Sequence changes in an antibody Fv against toxin CcdB

The target is toxin CcdB from Campylobacterota: MAQFDVYPNPNESSAALFPYLVDITNPLHDDLKLRVVVPLCSDGAAIRHLNPIFTIEGKAVYLSVMDIAGVPASLLSKAPVANLSEKHSEIIDAIDFLLNGF

The starting Fv, with its heavy chain (HC) and light chain (LC) each numbered sequentially: VH: EVQLQESGPSLVKPSQTLSLTCSVTGDSITRGFWNWIRKFPGNKLEYMGYIRKSGTTYYNPSLKSRISITRDTSKNQYYLQLNSVTTEDTATYYCAREIGLYGFDYWGQGTTLTVSS VL: DVLMTQTPLSLPVSLGDQASISCRSSQSLLDRYGNNYLEWYLQKPGQSPKLLIYKASNRASGVPDRFSGSGSGTDFTLKISRVEAEDLGVYYCFQAFYYPSTFGAGTKLELK

In silico complex, binder last:
Amino acid sequence: MAQFDVYPNPNESSAALFPYLVDITNPLHDDLKLRVVVPLCSDGAAIRHLNPIFTIEGKAVYLSVMDIAGVPASLLSKAPVANLSEKHSEIIDAIDFLLNGF
Amino acid sequence: EVQLQESGPSLVKPSQTLSLTCSVTGDSITRGFWNWIRKFPGNKLEYMGYIRKSGTTYYNPSLKSRISITRDTSKNQYYLQLNSVTTEDTATYYCAREIGLYGFDYWGQGTTLTVSS
Amino acid sequence: DVLMTQTPLSLPVSLGDQASISCRSSQSLLDRYGNNYLEWYLQKPGQSPKLLIYKASNRASGVPDRFSGSGSGTDFTLKISRVEAEDLGVYYCFQAFYYPSTFGAGTKLELK
Repeated sequence: MAQFDVYPNPNESSAALFPYLVDITNPLHDDLKLRVVVPLCSDGAAIRHLNPIFTIEGKAVYLSVMDIAGVPASLLSKAPVANLSEKHSEIIDAIDFLLNGF
Repeated sequence: EVQLQESGPSLVKPSQTLSLTCSVTGDSITRGFWNWIRKFPGNKLEYMGYIRKSGTTYYNPSLKSRISITRDTSKNQYYLQLNSVTTEDTATYYCAREIGLYGFDYWGQGTTLTVSS
Repeated sequence: DVLMTQTPLSLPVSLGDQASISCRSSQSLLDRYGNNYLEWYLQKPGQSPKLLIYKASNRASGVPDRFSGSGSGTDFTLKISRVEAEDLGVYYCFQAFYYPSTFGAGTKLELK
């Protein structure tokens, strides 16, 4: 697993709204058995500055930073379907907007 | 009181580079989104782009690789550069502040730039 | 790009009239939390644009209560309950939701 890997959401009850989870955890923290993830949302319109839009497996989804969560690393046991490392600045900027408003 | 002021040349020849400065007083450009907007002859407005706290920029795709927005935080100024101008870039250029999602609450007075041979 | 269509393009009025300006977007501006990312600006002759309304219905600081915004999704309206001379100029709607953010073509409010 690598930073910005995109996994299928293993939680069937939320997967229709949040088909994917993005692992944003820096590799420095790989030993902690926890990952910080942000869901990718398939429904509704994205909020400017807060919810950048990406294409994953041909689907338009947005980064739902308000739903950021810590999960056990074992939850992310499937192969990732994409990696968003090229979107690093957009992801960090969205978290920065959430926390600081700019 | 927050104030923004555009400055730069009023006339540029086609194919040259337009360069404008926005000077900000009463606020730090490290807070918020710092935008450029232009108004064409005929009163049409176009959103051009911004620079934000992190130094990350956003550019309207219609301007493609011609636009650059930069800043100098020590001077509390941010800048517009538009390369390869044509007469279609003749406009009044505004700088504007945006805080969060509450609109452009402070604007400069605007500076009119004419592109002609 | 999201197309913003304003009607009318010119609105002749007498002072004291009620004025109503329409803005229609080619895509919905409504998020899943019920916010509409539509702004209204006024540009008076010789001045810079001024923010009147944000998120479709919220008056910006210092804007008189004779201005009201309404609408949702794709259809939005700015109303001026009693036009004053200082209200004359060009009104623009602006969508702040999709990149690139886009303006309407403007509505000129002028004396008939």

All structures and binding outcomes here are computed predictions, not measurements.

1. In simulations of the complex, the LC Ala96Pro mutant is predicted to bind about as favorably as the starting Fv, which remains the working design. Alanine only grazes target Arg48, whereas proline rests against it and forms a backbone hydrogen bond to it. The closer contact brings no clear advantage.

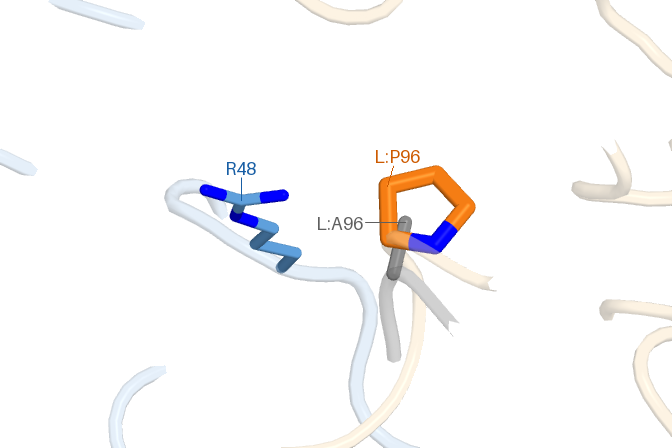
LC Ala96Pro beside target Arg48, with the old side chain gray, the new one orange and the target blue. In every panel, a dashed line is a polar contact in that particular model; some don't hold up in repeat predictions, and the text doesn't count them.

2. Calculations indicate that HC Arg52Ile + LC Tyr99Trp disfavors complex formation. HC Arg52 lies against target Asp93 and hydrogen-bonds to its backbone, while LC Tyr99 contacts target Arg48 and hydrogen-bonds to target His49. The mutant cannot be placed reliably, so the loss of these polar contacts is only a plausible explanation.

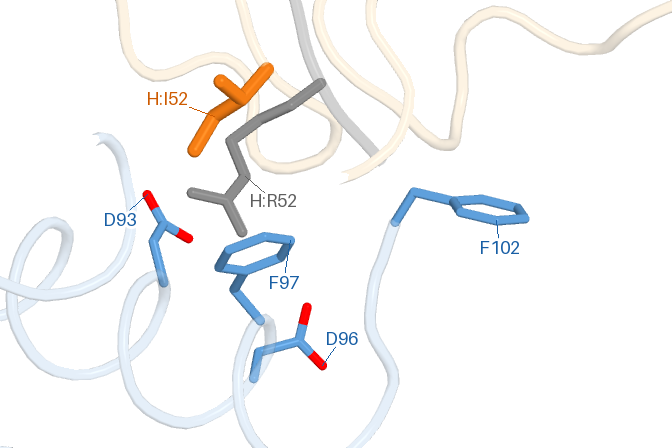
HC Arg52Ile with target Asp93, Asp96, Phe97 and Phe102.

3. HC Glu98Arg + LC Phe97Tyr is predicted to be affinity-reducing. HC Glu98 forms a salt bridge with target Arg48 and a hydrogen bond with target His49, and LC Phe97 covers target Ala45, Ala46 and Ile47. The mutant's binding geometry is uncertain. Reversing the charge beside target Arg48 could cause repulsion, but the effects of the two changes cannot be separated.

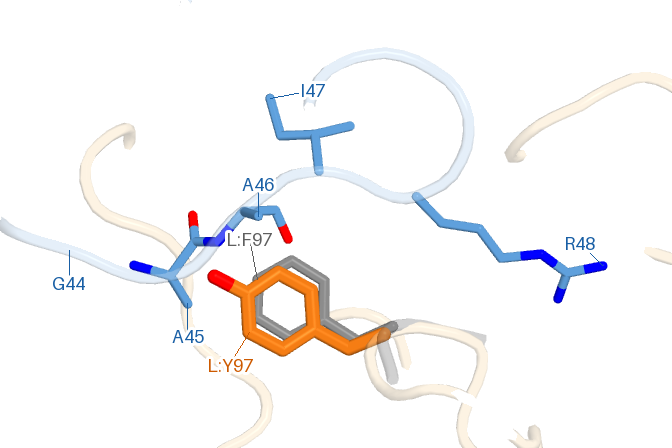
LC Phe97Tyr, overlaid on the working design's pose, with target Gly44 through Arg48.

4. When modelled with CcdB, HC Phe33Ser + LC Tyr37Val binds far less favorably than the working design. HC Phe33 nestles against target His49, Phe97 and Phe102, and LC Tyr37 meets target Ile47. No dependable structure emerges for the mutant, though replacing both rings with small side chains probably removes important packing.

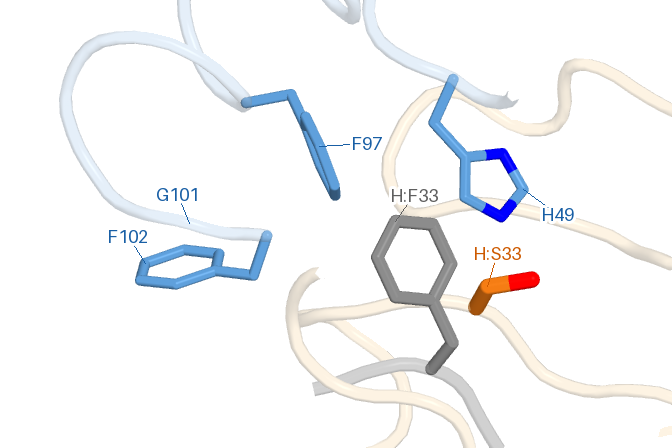
HC Phe33Ser with target His49, Phe97, Gly101 and Phe102.

5. Calculations find LC Tyr98Trp roughly neutral toward complex formation, and it is not kept. This CDR-L3 tyrosine only brushes target Ala45. Tryptophan finds no lasting contact, and LC Tyr37 loses its packing against target Ile47. A larger ring seems to offer nothing here.

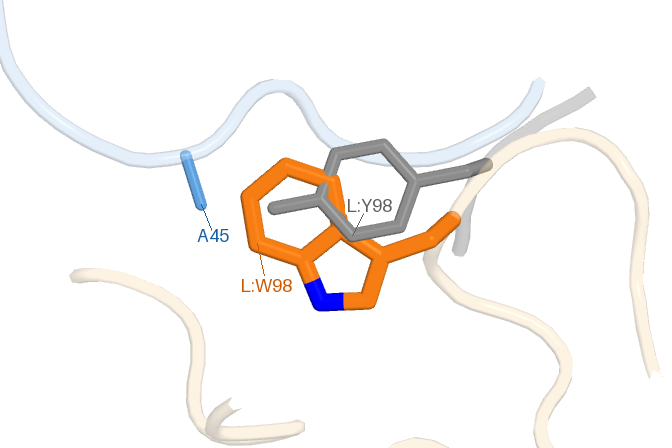
LC Tyr98Trp beside target Ala45.

6. The prediction for HC Leu101Tyr + HC Phe104Tyr is affinity-enhancing, and this CDR-H3 mutant becomes the working design. HC Leu101 touches target Arg48 and Phe97, while its replacement lies against target Ile47 and Phe97. HC residue 104 makes no persistent target contact in either form. A ring at HC 101 may suit these hydrophobic neighbors, but an indirect contribution from HC Tyr104 is also possible.

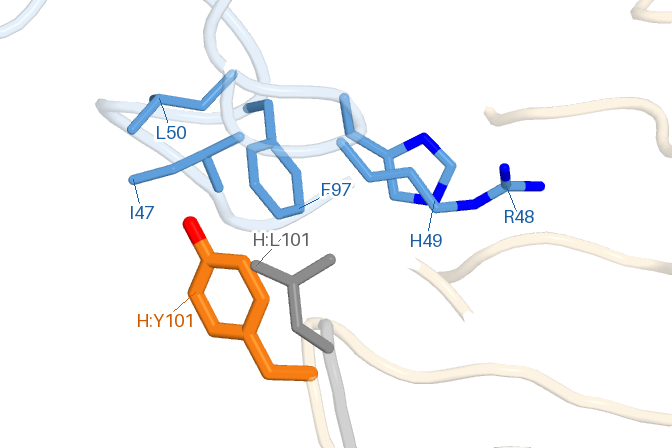
HC Leu101Tyr with target Ile47, Arg48, His49, Leu50 and Phe97.

7. In simulations, HC Tyr50Asn is predicted to bind far less favorably than the working design. The CDR-H2 tyrosine leans on target His49, whereas asparagine has no stable contact with CcdB. The hydrogen bond from LC Ser101 to target Arg48 also disappears, suggesting that the ring supports neighboring interactions as well as its own.

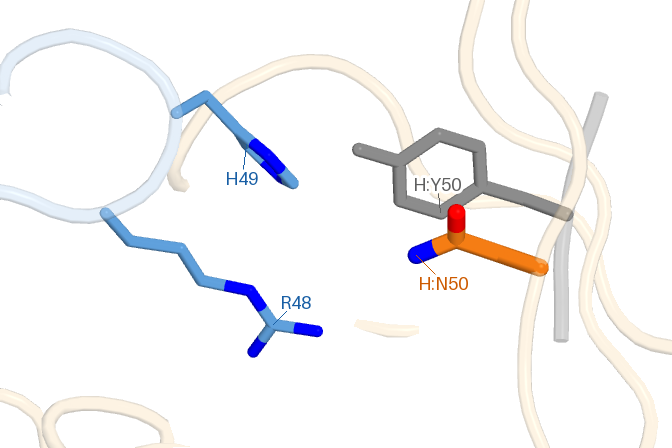
HC Tyr50Asn with target Arg48 and His49.

8. By calculation, HC Glu98Arg + LC Phe97Leu disfavors complex formation. Arginine at HC 98 gives up glutamate's hydrogen bond to target His49 and finds no steady partner. Leucine at LC 97 only skims target Ala46 and Arg48, where phenylalanine covers target Ala45 through Ile47. LC Tyr99 gains packing against target His49, evidently too little to compensate. Both mutants containing HC Arg98 fare worse, which casts suspicion on the charge reversal without isolating it.

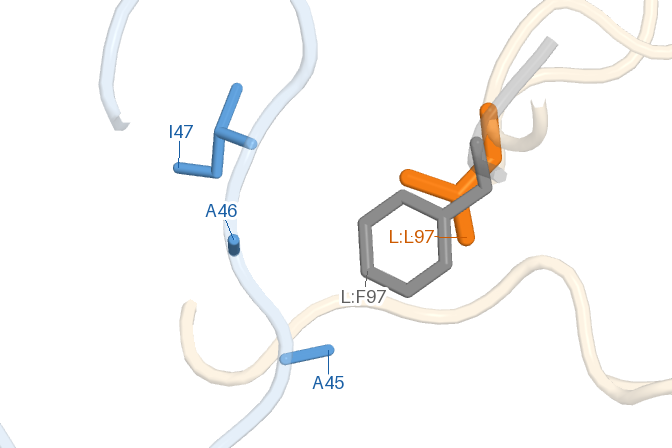
LC Phe97Leu with target Ala45, Ala46 and Ile47.

9. HC Arg52Tyr + LC Tyr99Ile is computed to be affinity-reducing. HC Tyr52 still touches target Asp93 but trades the bond to its backbone for one to target Asp96. LC Ile99 loses tyrosine's contacts with target Arg48 and His49, and LC Ser101 also releases that arginine. Meanwhile, HC Lys53 gains a hydrogen bond to the backbone of target Gly101, and HC Ile99 meets target Phe102. The losses appear to outweigh these gains.

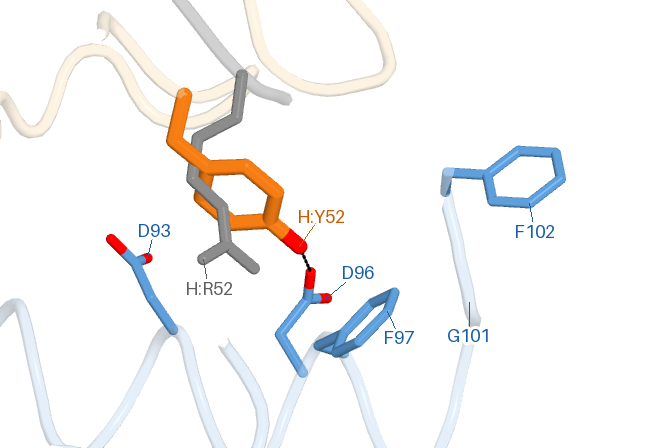
HC Arg52Tyr with target Asp93, Asp96, Phe97, Gly101 and Phe102.

10. In complex with the target, HC Lys53Arg + LC Phe97Leu is predicted to bind more favorably than the working design, which it replaces. HC Arg53 preserves lysine's salt bridge to target Asp96 and its contact with target Phe102, and also reaches target Asn100. LC Leu97 retains only target Ala45 among phenylalanine's partners. Arginine's longer reach with the same charge may help, although neither change is tested alone.

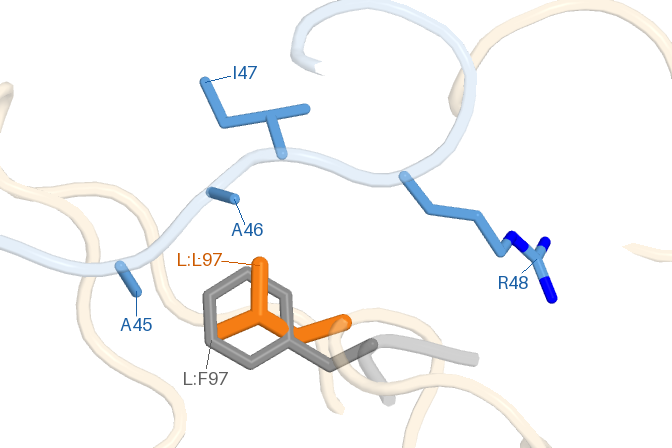
LC Phe97Leu with target Ala45, Ala46, Ile47 and Arg48.

11. Calculations indicate that LC Tyr37Asn disfavors complex formation. The CDR-L1 tyrosine sits against target Ile47, a contact that the short, polar asparagine does not maintain. Target His49 also loses packing from HC Glu98 and a hydrogen bond from LC Tyr99, so the ring may help organize the surrounding interface.

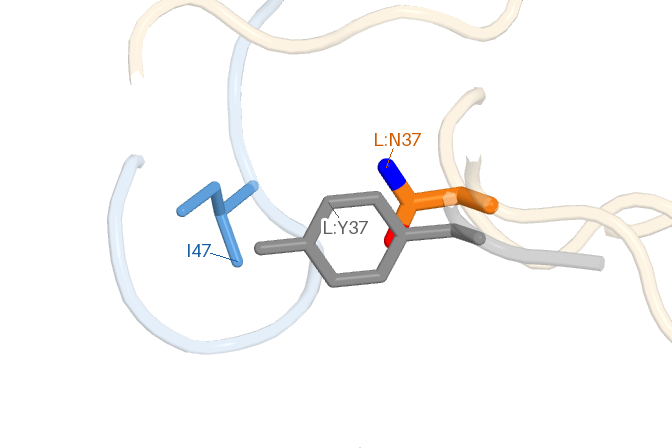
LC Tyr37Asn beside target Ile47.

12. The prediction for HC Thr56Phe + LC Leu97Met is strongly affinity-reducing. HC Thr56 hydrogen-bonds to target Asp93, and LC Leu97 touches target Ala45. Phenylalanine cannot supply that bond and might crowd the aspartate. With paired changes and no trustworthy model of the mutant complex, the cause remains open.

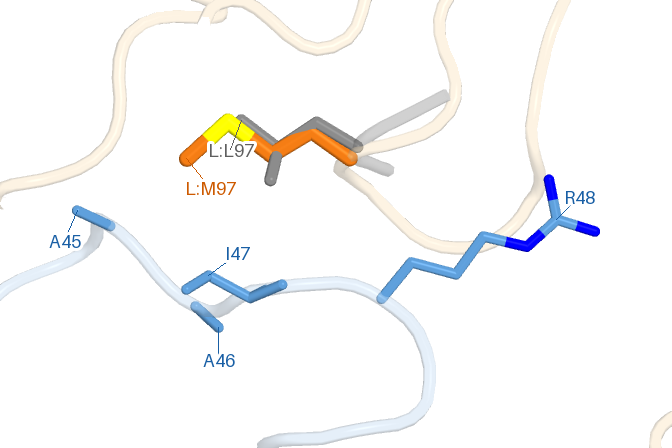
LC Leu97Met with target Ala45, Ala46, Ile47 and Arg48.

13. Modelled with the target, LC Arg32Lys binds far less favorably than the working design. This CDR-L1 arginine hydrogen-bonds to target Tyr62 and Ser64 and forms a salt bridge with target Asp67. Lysine keeps only the bond to target Tyr62. Positive charge alone seems insufficient, probably because arginine's broad guanidinium group can span partners that a single amine cannot.

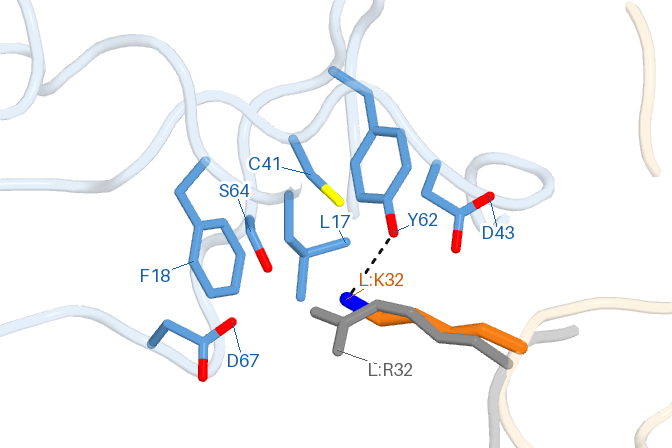
LC Arg32Lys among target residues including Tyr62, Ser64 and Asp67.

14. Calculations show LC Tyr98Gln favoring complex formation, and the change joins the working design. Tyrosine's faint contact with target Ala45 gives way to a faint one with target Arg48, which explains little. Elsewhere, LC Leu97 gains a backbone-to-backbone hydrogen bond with target Arg48 and HC Thr56 settles against target Asp93, while HC Tyr101 leaves target Ile47. The benefit may therefore be indirect, perhaps through an adjustment of CDR-L3.

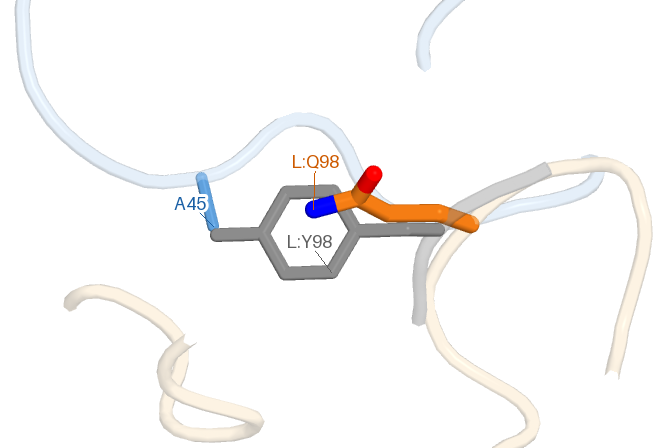
LC Tyr98Gln beside target Ala45.

15. LC Arg32Lys + LC Leu97Phe is predicted to be strongly affinity-reducing. Lysine again holds target Tyr62 but loses target Ser64 and Asp67. LC Phe97 contacts target Ala45 and Ala46, lacking leucine's packing against target Ile47 and its backbone bond with target Arg48. HC Tyr101 regains target Ile47, but LC Tyr37 loses it, and LC Tyr99 no longer rests on target His49. Given its effect alone, the lysine could account for much of the decline.

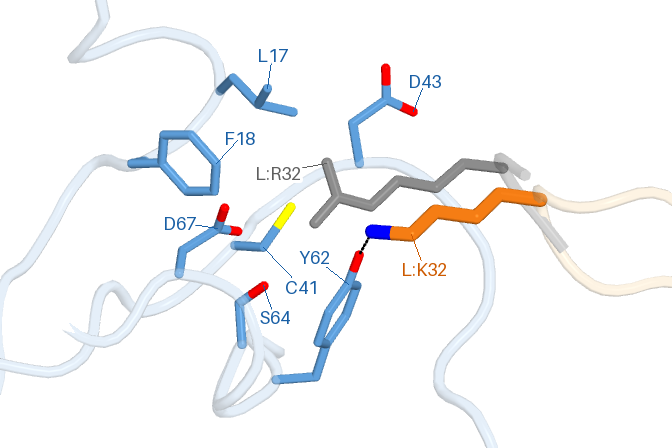
LC Arg32Lys with target Leu17, Phe18, Cys41, Asp43, Tyr62, Ser64 and Asp67.

The best design overall is mutant 14, which carries HC Lys53Arg + HC Leu101Tyr + HC Phe104Tyr + LC Phe97Leu + LC Tyr98Gln. Its interface is modelled with confidence, and it is predicted to bind far more favorably than the starting Fv.

Its sequence is: VH: EVQLQESGPSLVKPSQTLSLTCSVTGDSITRGFWNWIRKFPGNKLEYMGYIRRSGTTYYNPSLKSRISITRDTSKNQYYLQLNSVTTEDTATYYCAREIGYYGYDYWGQGTTLTVSS VL: DVLMTQTPLSLPVSLGDQASISCRSSQSLLDRYGNNYLEWYLQKPGQSPKLLIYKASNRASGVPDRFSGSGSGTDFTLKISRVEAEDLGVYYCFQALQYPSTFGAGTKLELK

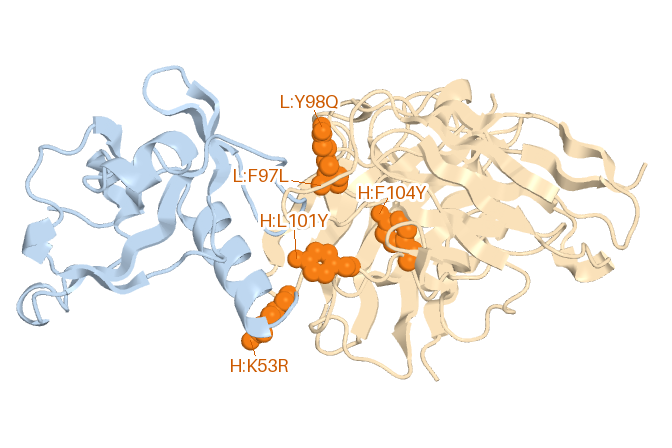
The whole final complex, with CcdB pale blue, the Fv pale orange and side chains that differ from the start as orange spheres.

The predictions favor a binder that surrounds target Ile47, Arg48 and His49 with aromatic rings and polar partners. Tyrosines at HC 50 and LC 37 have the clearest support there, since replacing either alone with asparagine weakens predicted binding. LC Tyr99, LC Ser101 and the acidic HC Glu98 supply hydrogen bonds and complementary charge, while HC Phe33 links target His49 to target Phe97 and Phe102. LC 32 calls for arginine to engage target Tyr62, Ser64 and Asp67 together. The acidic target residues Asp93 and Asp96 are matched by hydrogen-bond donors and positive charges at HC Arg52, Arg53, Ser54 and Thr56.

Around this core, the predictions favor glutamine at LC 98, tyrosines at HC 101 and 104 as a pair, and HC Arg53 together with LC Leu97. They argue against lysine at LC 32 and against trading the central rings for small side chains. On the weaker evidence of paired changes, they also discourage positive charge at HC 98 and hydrophobic replacements for the hydrogen-bonding residues at HC 52, HC 56 and LC 99.